Student: The target is the monooxygenase dmxR10 from leotiomyceta.

Target sequence: MPGPAETQAATLAKFIEGWKTFTPEAWTETWTDDCTQNFLPFTMGVPPRTKPEVLKLLPSLLGVLHNYKLEIYSVLHDASKGKAAIYATSFADTPFGDFKWTNEYAVFLTFSEDGTQVSKLEEMVDTAFYKEFFPKFQKYMIEKGAPANH

Starting nanobody, numbered sequentially along its chain: EVQLLESGGGEVQPGGSLRLSCAASGFDFFFHNMSWYRQAPGKQREWVSTIYFVGWTTYAESVKGRFTISRDNAKNTLYLQMSSLRAEDTAVYYCATEVRQRRDGPLRNIRYWGQGTLVTVKP

Here is the predicted structure of the unmutated complex.
């Protein structure tokens, strides 16, 4: 059962502000403990990530994204279904020469039953960009040392 | 059709080294986390190591510092470099991945396995 529309809208606004801030704490502030990050398109085939997995990865990624900026193009909220959708792009500088982070998103949120948190993210990403960025990120991480196994 | 084909197993002396390979096809290898598992005679299959598509690696405590997982996305190949091998590392080693697919209904994660490659560390 979705919570009241106003409660969900407040959670949605808080989620967007956390994404604009984009620190590990801000990004996950609205998440339930069992929240999952799910990648789209479906043909990408990637299993969901848990909140602990996201928190473990995110500091390494944030270490290479400088001057992060999020631009929101569209927000839709279906309160009766307890869902929202966000279309956005993000930009950042990287230490990979002239290469820029330029990701594009359609994000679908599912709210918790009481509407105060986000219980699932489904995130459509620019897979062509991912295939360009993540090899550079992996090389960078190897040169700095492998990510810690925690 | 998802296919995983392990190779590189064999006999080694204690303290020796081997490099296992897993050739993958039938899915977009770049985006998939890849894992090694092993099964010793008479035992349950156990997790050994995982490499995430972003390059992050995790290891079972029993193999940390001795085994290194890696991938070559251009060759669709997963590797396991094993060193300082011990008798308890004797097992059939399996390559595994999960692929999110539709079969006869909702989208779900399906686990696929290779046929395995035997590693024998002599007593």
């Amino acid at each position: 059962m979705p919570g009241p529309a106003e409660t969900q809208a407040a959670t949605l606004a808080k989620f967007i502000e956390g994404w604009k801030t984009f620190t590990p704490e801000a990004w996950t502030e609205t998440w339930t403990d069992d929240c999952t990050q799910n990648f789209l398109p479906f043909t990408m085939g990637v299993p969901p990530r848990t909140k602990p997995e996201v928190l473990k990865l995110l500091p390494s990624l944030l270490g290479v994204l400088h001057n992060y900026k999020l631009e929101i193009y569209s927000v839709l909220h279906d309160a009766s279904k307890g869902k929202a959708a966000i279309y956005a792009t993000s930009f950042a500088d990287t230490p990979f020469g002239d290469f820029k982070w330029t990701n594009e998103y359609a994000v679908f949120l599912t709210f918790s039953e009481d509407g105060t948190q986000v219980s699932k993210l489904e995130e459509m990403v620019d897979t062509a960009f991912y295939k360009e960025f993540f090899p550079k990120f992996q090389k960078y991480m190897i040169e700095k040392g492998a990510p810690a196994n925690h | 059709e998802v296919q995983l084909l392990e190779s590189g197993g064999g006999e080694v002396q204690p303290g020796g080294s081997l490099r296992l390979s897993c050739a993958a096809s039938g899915f977009d290898f770049f985006f998939h986390n890849m894992s090694w598992y092993r099964q010793a005679p008479g035992k349950q299959r156990e997790w050994v190591s995982t490499i995430y598509f972003v390059g992050w690696t995790t290891y079972a405590e029993s193999v940390k510092g001795r085994f290194t997982i890696s991938r070559d996305n251009a060759k669709n190949t997963l590797y396991l470099q094993m060193s300082s091998l011990r008798a308890e590392d004797t097992a059939v080693y399996y390559c595994a991945t999960e692929v999110r697919q539709r079969r006869d209904g909702p989208l779900r994660n399906i686990r696929y396995w290779g046929q395995g490659t035997l590693v024998t560390v002599k007593p």

All structures and effects on binding here are computed predictions, not measurements.

What happens in the first round, with the binder swaps F31→L, V54→T and Q101→R?

Tutor: They are predicted to be neutral, so the start remains the best design so far. Leucine 31 keeps the phenylalanine's contacts with target M44, V46 and Y130, trading T127 and K131 for F134 and a backbone hydrogen bond to R49. Position 54 moves from target F134 to F137, and arginine 101 only grazes the surface. Binder D28 loses its salt bridge to target K131, so gains and losses may cancel.

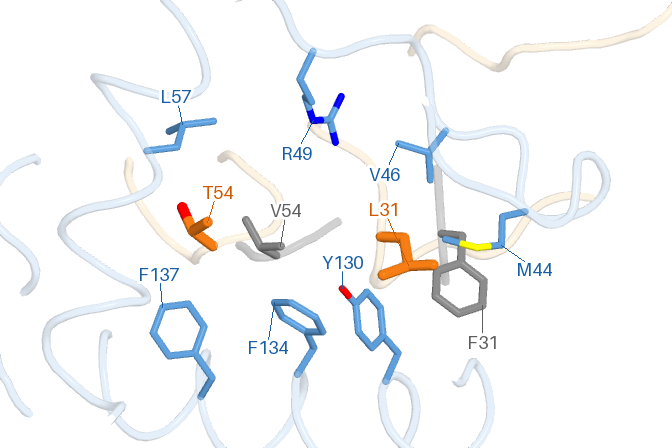
F31→L and V54→T, with old side chains gray, new ones orange, and target residues including M44, V46, Y130 and F137 blue. The close-ups each come from a single predicted structure, whose polar contacts are dashed; the description keeps to bonds found in a majority of the models.

Student: What about D28→W, H32→E and V54→L?

Tutor: That set is predicted to be harmful. It removes the salt bridge to target K131 and the histidine that hydrogen-bonds to the backbone of target G45. Either loss could matter, but the variant cannot be placed reliably, so its new contacts are unknown.

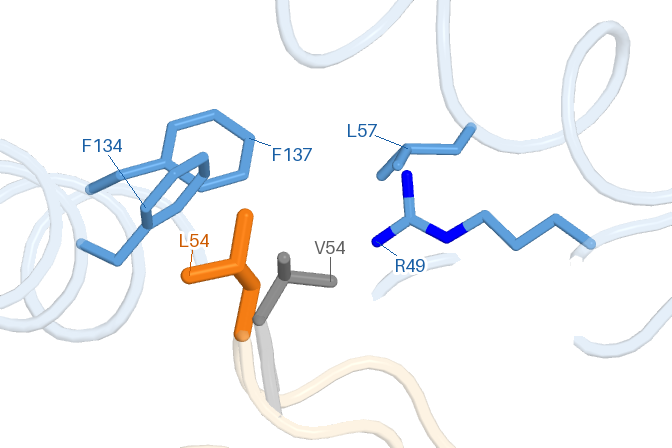
V54→L, laid onto the earlier design's pose, near target R49, L57, F134 and F137.

Student: And F31→H, T57→I and R100→S?

Tutor: These are predicted to be strongly deleterious, with no dependable binding geometry. Binder F31 lies against a largely hydrophobic patch including target M44, V46 and Y130, which a polar histidine may suit poorly. The other swaps could contribute too.

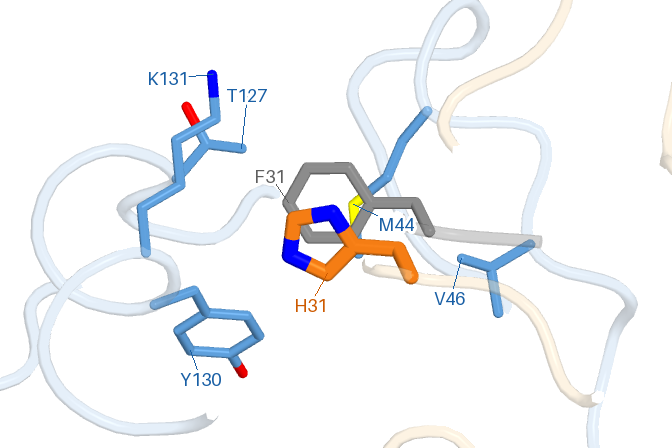
F31→H beside target M44, V46, T127, Y130 and K131.

Student: How do F53→R, R100→F and N109→S fare?

Tutor: The prediction is harmful, and the binder's placement is uncertain. Originally, binder F53 meets target V46, Y130 and F134, R100 hydrogen-bonds to target N38, and N109 rests against target P47. With all three disturbed, the cause stays open.

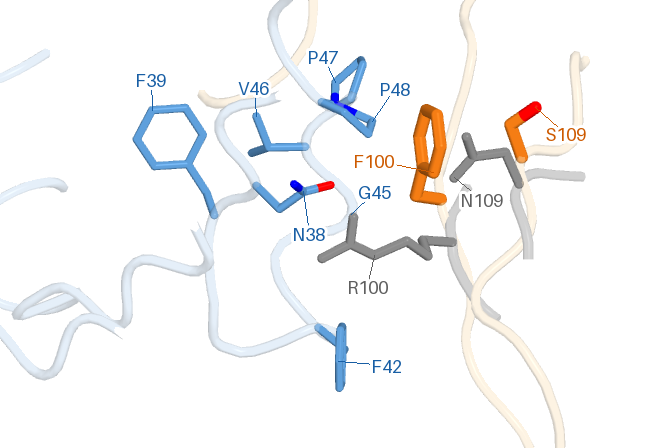
R100→F and N109→S near target N38, F42, G45 and P47.

Student: What comes of H32→D, Y52→S and R100→K?

Tutor: They too are predicted to be deleterious, with no trustworthy complex to inspect. Binder Y52 has little contact to lose. As in the second round, an acid replaces H32, and it may be a poor partner for the backbone at target G45.

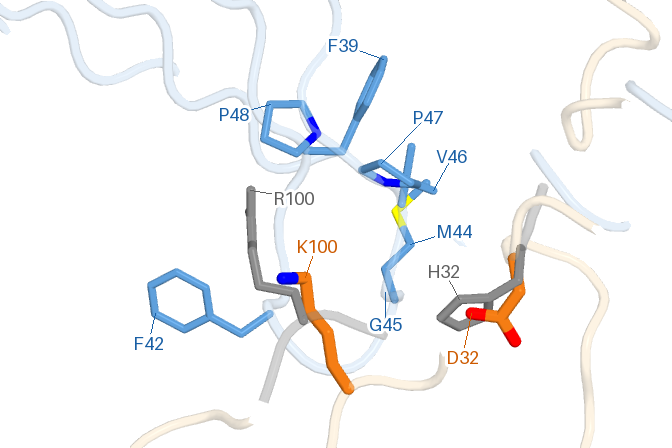
R100→K and H32→D beside target M44, G45, V46 and P47.

Student: Suppose the swaps are W56→L and R100→A?

Tutor: That pair is predicted to be harmless, though it is not kept. Leucine 56 still touches target K56 and exchanges P147 for L57. Alanine 100 loses the hydrogen bond to target N38 but retains the backbone-to-backbone bond with G45, suggesting that the arginine side chain is dispensable here.

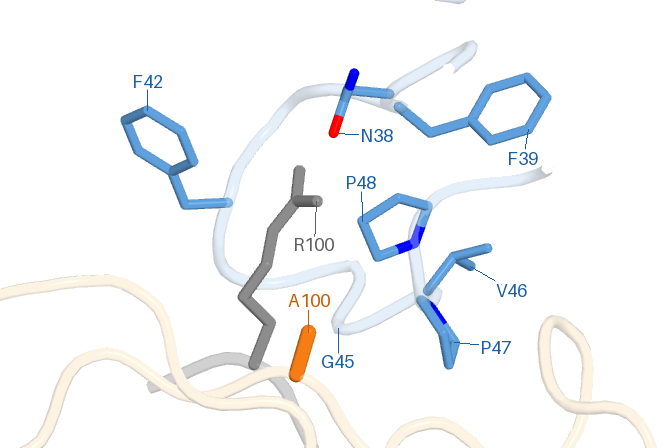
R100→A near target N38, F42, G45 and P47.

Student: What do F31→V, V54→L and E98→N do?

Tutor: They are predicted to be very harmful, and no clear docking emerges. Valine may be too short to replace F31 against target M44, V46 and Y130. However, the residues touching target F134 and P47, binder V54 and E98, change as well.

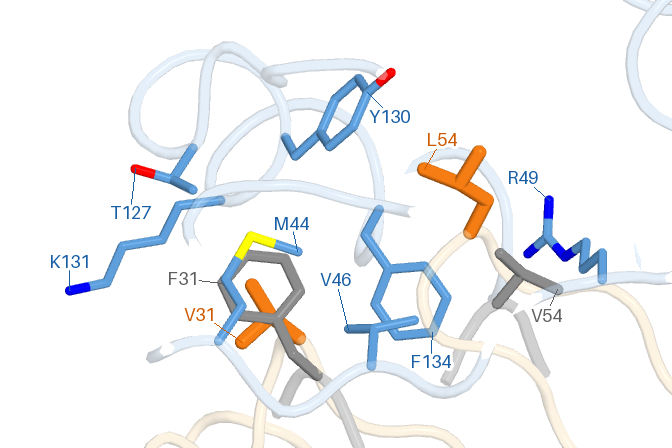
F31→V and V54→L with target M44, V46, Y130 and F134.

Student: And T58→L with R100→S?

Tutor: Neutral is the prediction, so the start stays. Position 58 goes from skimming target N149 to leaning on K56, and serine 100 preserves the backbone bond to target G45. R100→S alone therefore seems unlikely to explain the third round.

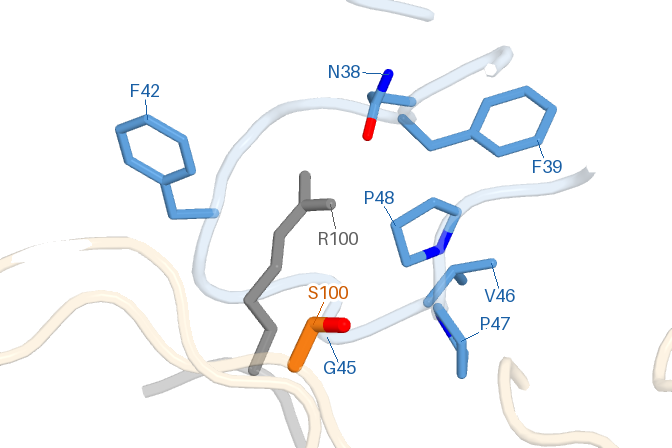
R100→S near target N38, F42, G45 and P47.

Student: How about F30→Y and W56→Q?

Tutor: The pair is predicted to be deleterious. Binder F30 sits against target Y130, K131 and P135, and W56 against target K56 and P147. Both replacements are more polar and might pack less well, but the modelled complex is too uncertain to tell.

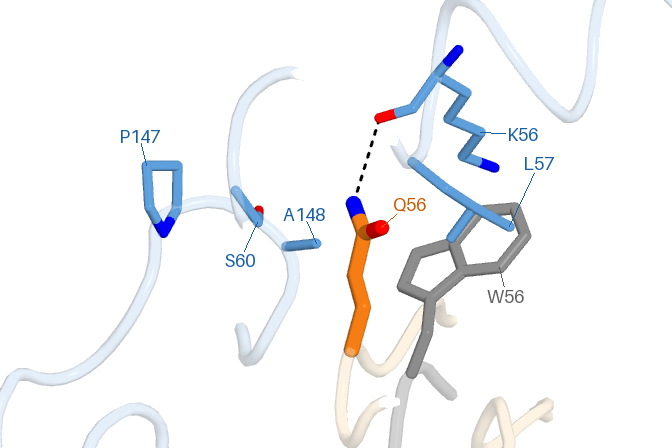
W56→Q beside target K56, L57 and P147.

Student: What follows from F31→A and V54→L?

Tutor: They are predicted to be harmful, again without a reliable placement. Alanine probably leaves the patch around target M44 underfilled. Yet every variant carrying V54→L ranks lower, so extra bulk there is also a plausible cause.

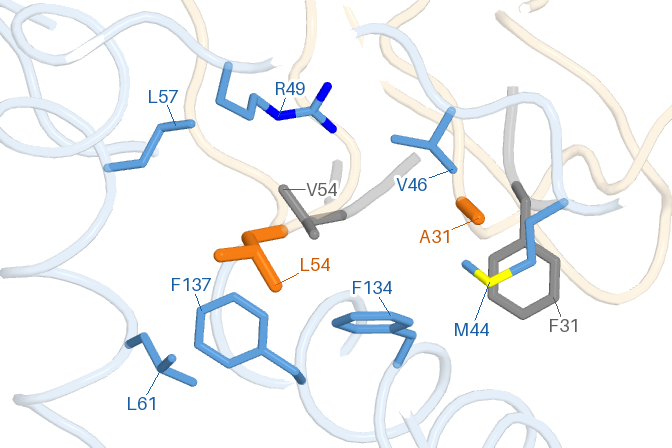
F31→A and V54→L near target M44, V46, F134 and F137.

Student: What about D28→T, F31→L and G55→F?

Tutor: This set is predicted to be beneficial and becomes the best design so far. Where glycine 55 hardly reaches target Q138, phenylalanine lies across F137, Q138 and M141 on a target helix. Threonine 28 gives up the salt bridge to target K131 and meets M44, while leucine 31 again adds target F134. Since F31→L also appears in a neutral round, the new ring is an attractive explanation, though it is not tested alone.

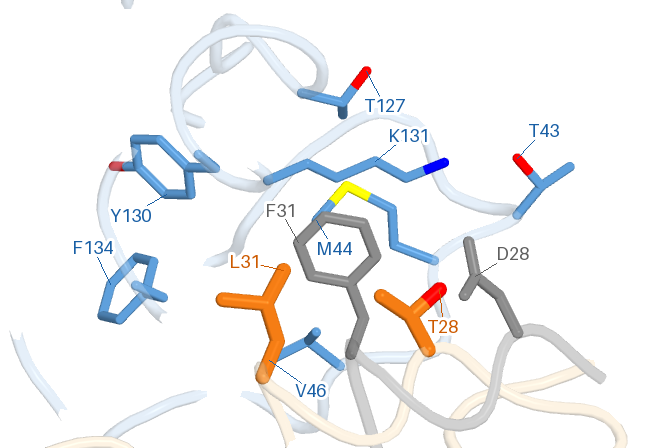
F31→L and D28→T with target M44, V46, Y130, K131 and F134.

Student: On that background, what do N33→Q and V54→Y do?

Tutor: They are predicted to be deleterious and are dropped. In the best design so far, binder N33 hydrogen-bonds to target E53, and V54 nestles among target L57, S60 and F137. Larger side chains may not fit, although there is no dependable structure to confirm it.

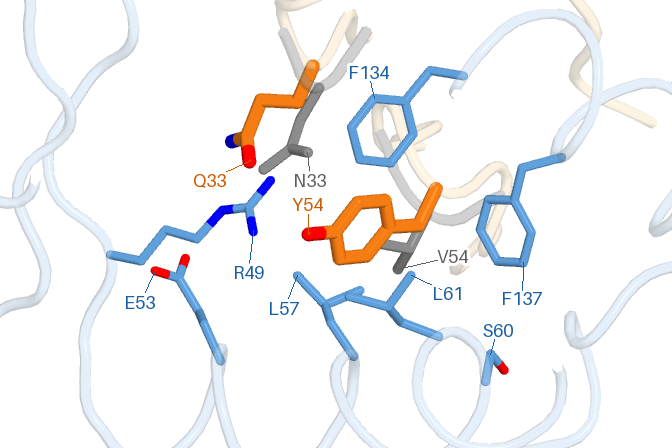
V54→Y and N33→Q near target E53, L57, S60 and F137.

Student: And T28→P with T58→E?

Tutor: These are predicted to be strongly beneficial, and both carry forward. Threonine 58 has no stable partner, whereas glutamate forms a salt bridge with target K56 and a hydrogen bond to H150. Binder Y52 also gains a hydrogen bond to that lysine. Proline 28 keeps the contact with target M44. The charge pairing probably matters, and proline may also stiffen its loop.

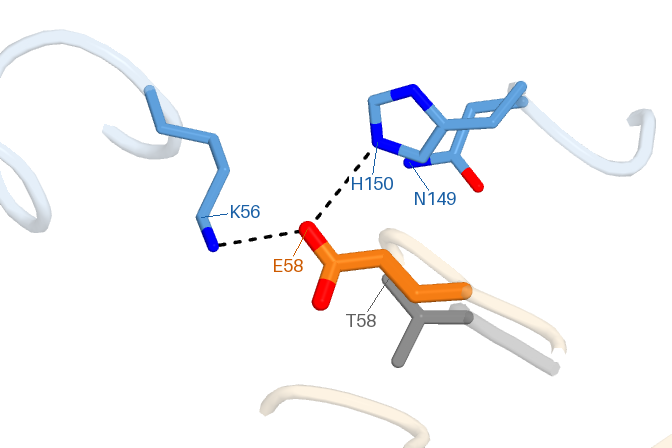
T58→E beside target K56, N149 and H150.

Student: What happens with P28→I and E58→L?

Tutor: The predicted effect is harmful, so P28 and E58 stay. Isoleucine still meets target M44, but leucine loses the bonds to target K56 and H150 and merely brushes N149. That supports a role for the acid, without excluding one for proline.

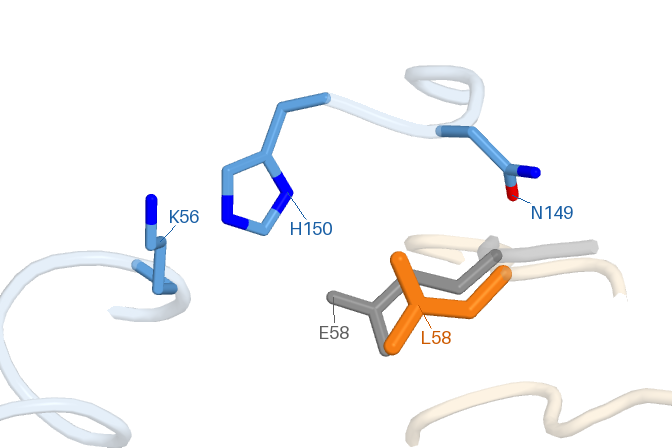
E58→L beside target K56, N149 and H150.

Student: How do F53→E and W56→L compare?

Tutor: They are predicted to be helpful, giving a new best design so far. Binder F53 rests against target R49 and F134; glutamate keeps the F134 contact and makes a salt bridge with the arginine. Leucine 56 retains target K56 while shedding the tryptophan's contacts with L57, N149 and H150. W56→L is also part of an earlier neutral pair, so the salt bridge seems the likelier contributor.

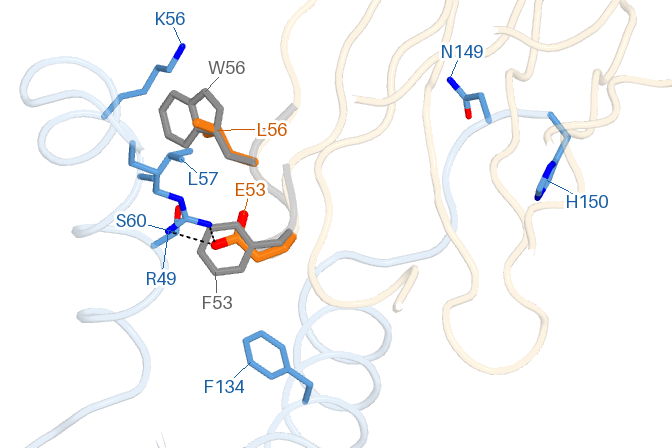
W56→L and F53→E near target R49, K56, L57 and F134.

Student: What if the swaps are L31→F and F55→G?

Tutor: Restoring those starting residues is predicted to be deleterious, so neither is kept. Phenylalanine 31 holds the leucine's partners and adds target F39 and V46, but glycine 55 gives up most of the contact with target F137, Q138 and M141. Binder N73 also loses its hold on Q138. This again points toward the ring at 55.

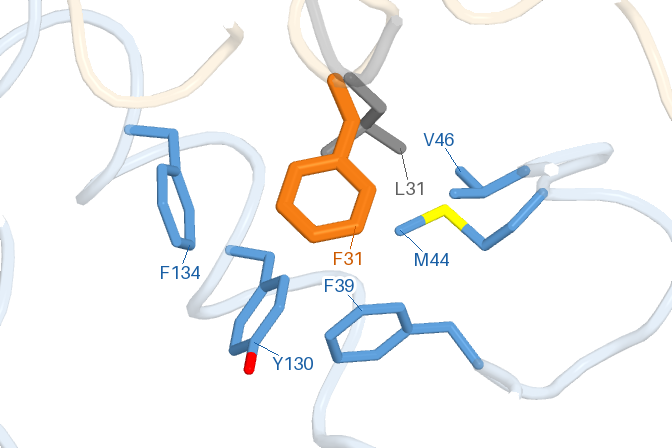
L31→F among target F39, M44, V46, Y130 and F134.

Student: And F30→L, E53→D and R100→K?

Tutor: Together they are predicted to be harmful and are set aside. Leucine 30 still touches target F134. Aspartate 53 keeps the salt bridge to target R49 but loses F134, and lysine 100 keeps the backbone bond to target G45 but loses P47. Reduced reach may be responsible, though these small differences explain the result only partly.

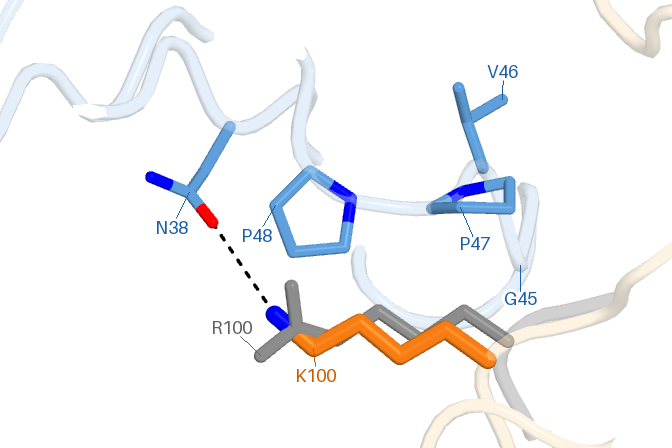
R100→K near target N38, G45, P47 and P48.

Student: What about H32→R and E98→Y?

Tutor: That pair is predicted to be deleterious. Histidine 32 hydrogen-bonds to the backbone of target M44 and G45, whereas arginine loses those bonds and lies against P47. Position 98 makes only glancing contact either way, so losing the histidine is the more likely cause.

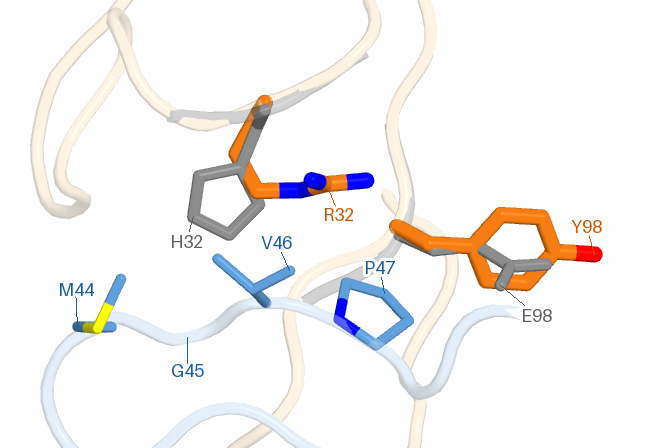
H32→R and E98→Y beside target M44, G45, V46 and P47.

Student: Which variant ranks highest overall?

Tutor: The one from the fifteenth round, which is predicted to bind far better than the start and has a confidently modelled interface. It carries D28→P, F31→L, F53→E, G55→F, W56→L and T58→E.

Its sequence: EVQLLESGGGEVQPGGSLRLSCAASGFPFFLHNMSWYRQAPGKQREWVSTIYEVFLTEYAESVKGRFTISRDNAKNTLYLQMSSLRAEDTAVYYCATEVRQRRDGPLRNIRYWGQGTLVTVKP

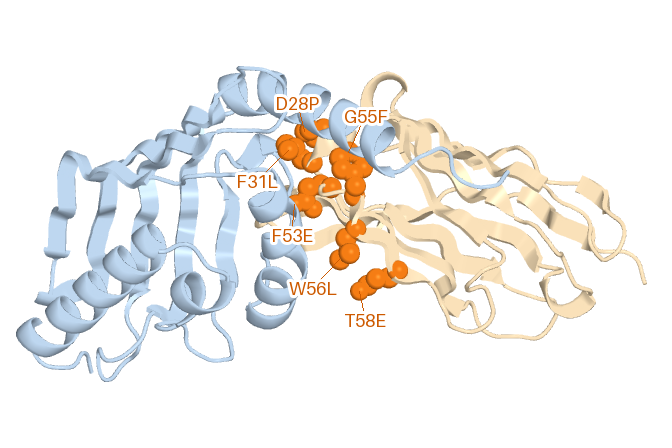
The whole final complex, with the target pale blue, the binder pale orange, and side chains that differ from the start as orange spheres.

Student: What does this target want from a binder?

Tutor: The predictions favor hydrophobic packing together with matched charges. Binder F30 and L31 cover the patch formed by target M44, Y130 and F134, with P28 alongside, and an aromatic ring at 55 covers target F137, Q138 and M141. Glutamates at binder positions 53 and 58 pair with target R49 and K56. The backbone around target G45 is held by binder H32 and by the main chain of position 100, where small side chains are tolerated in the starting design.

They disfavor variants with a small or polar residue at binder position 31, a charged replacement for H32, something bulkier than valine at 54, glycine in place of F55, or leucine in place of E58. Because the swaps come in groups, each of these preferences remains an inference.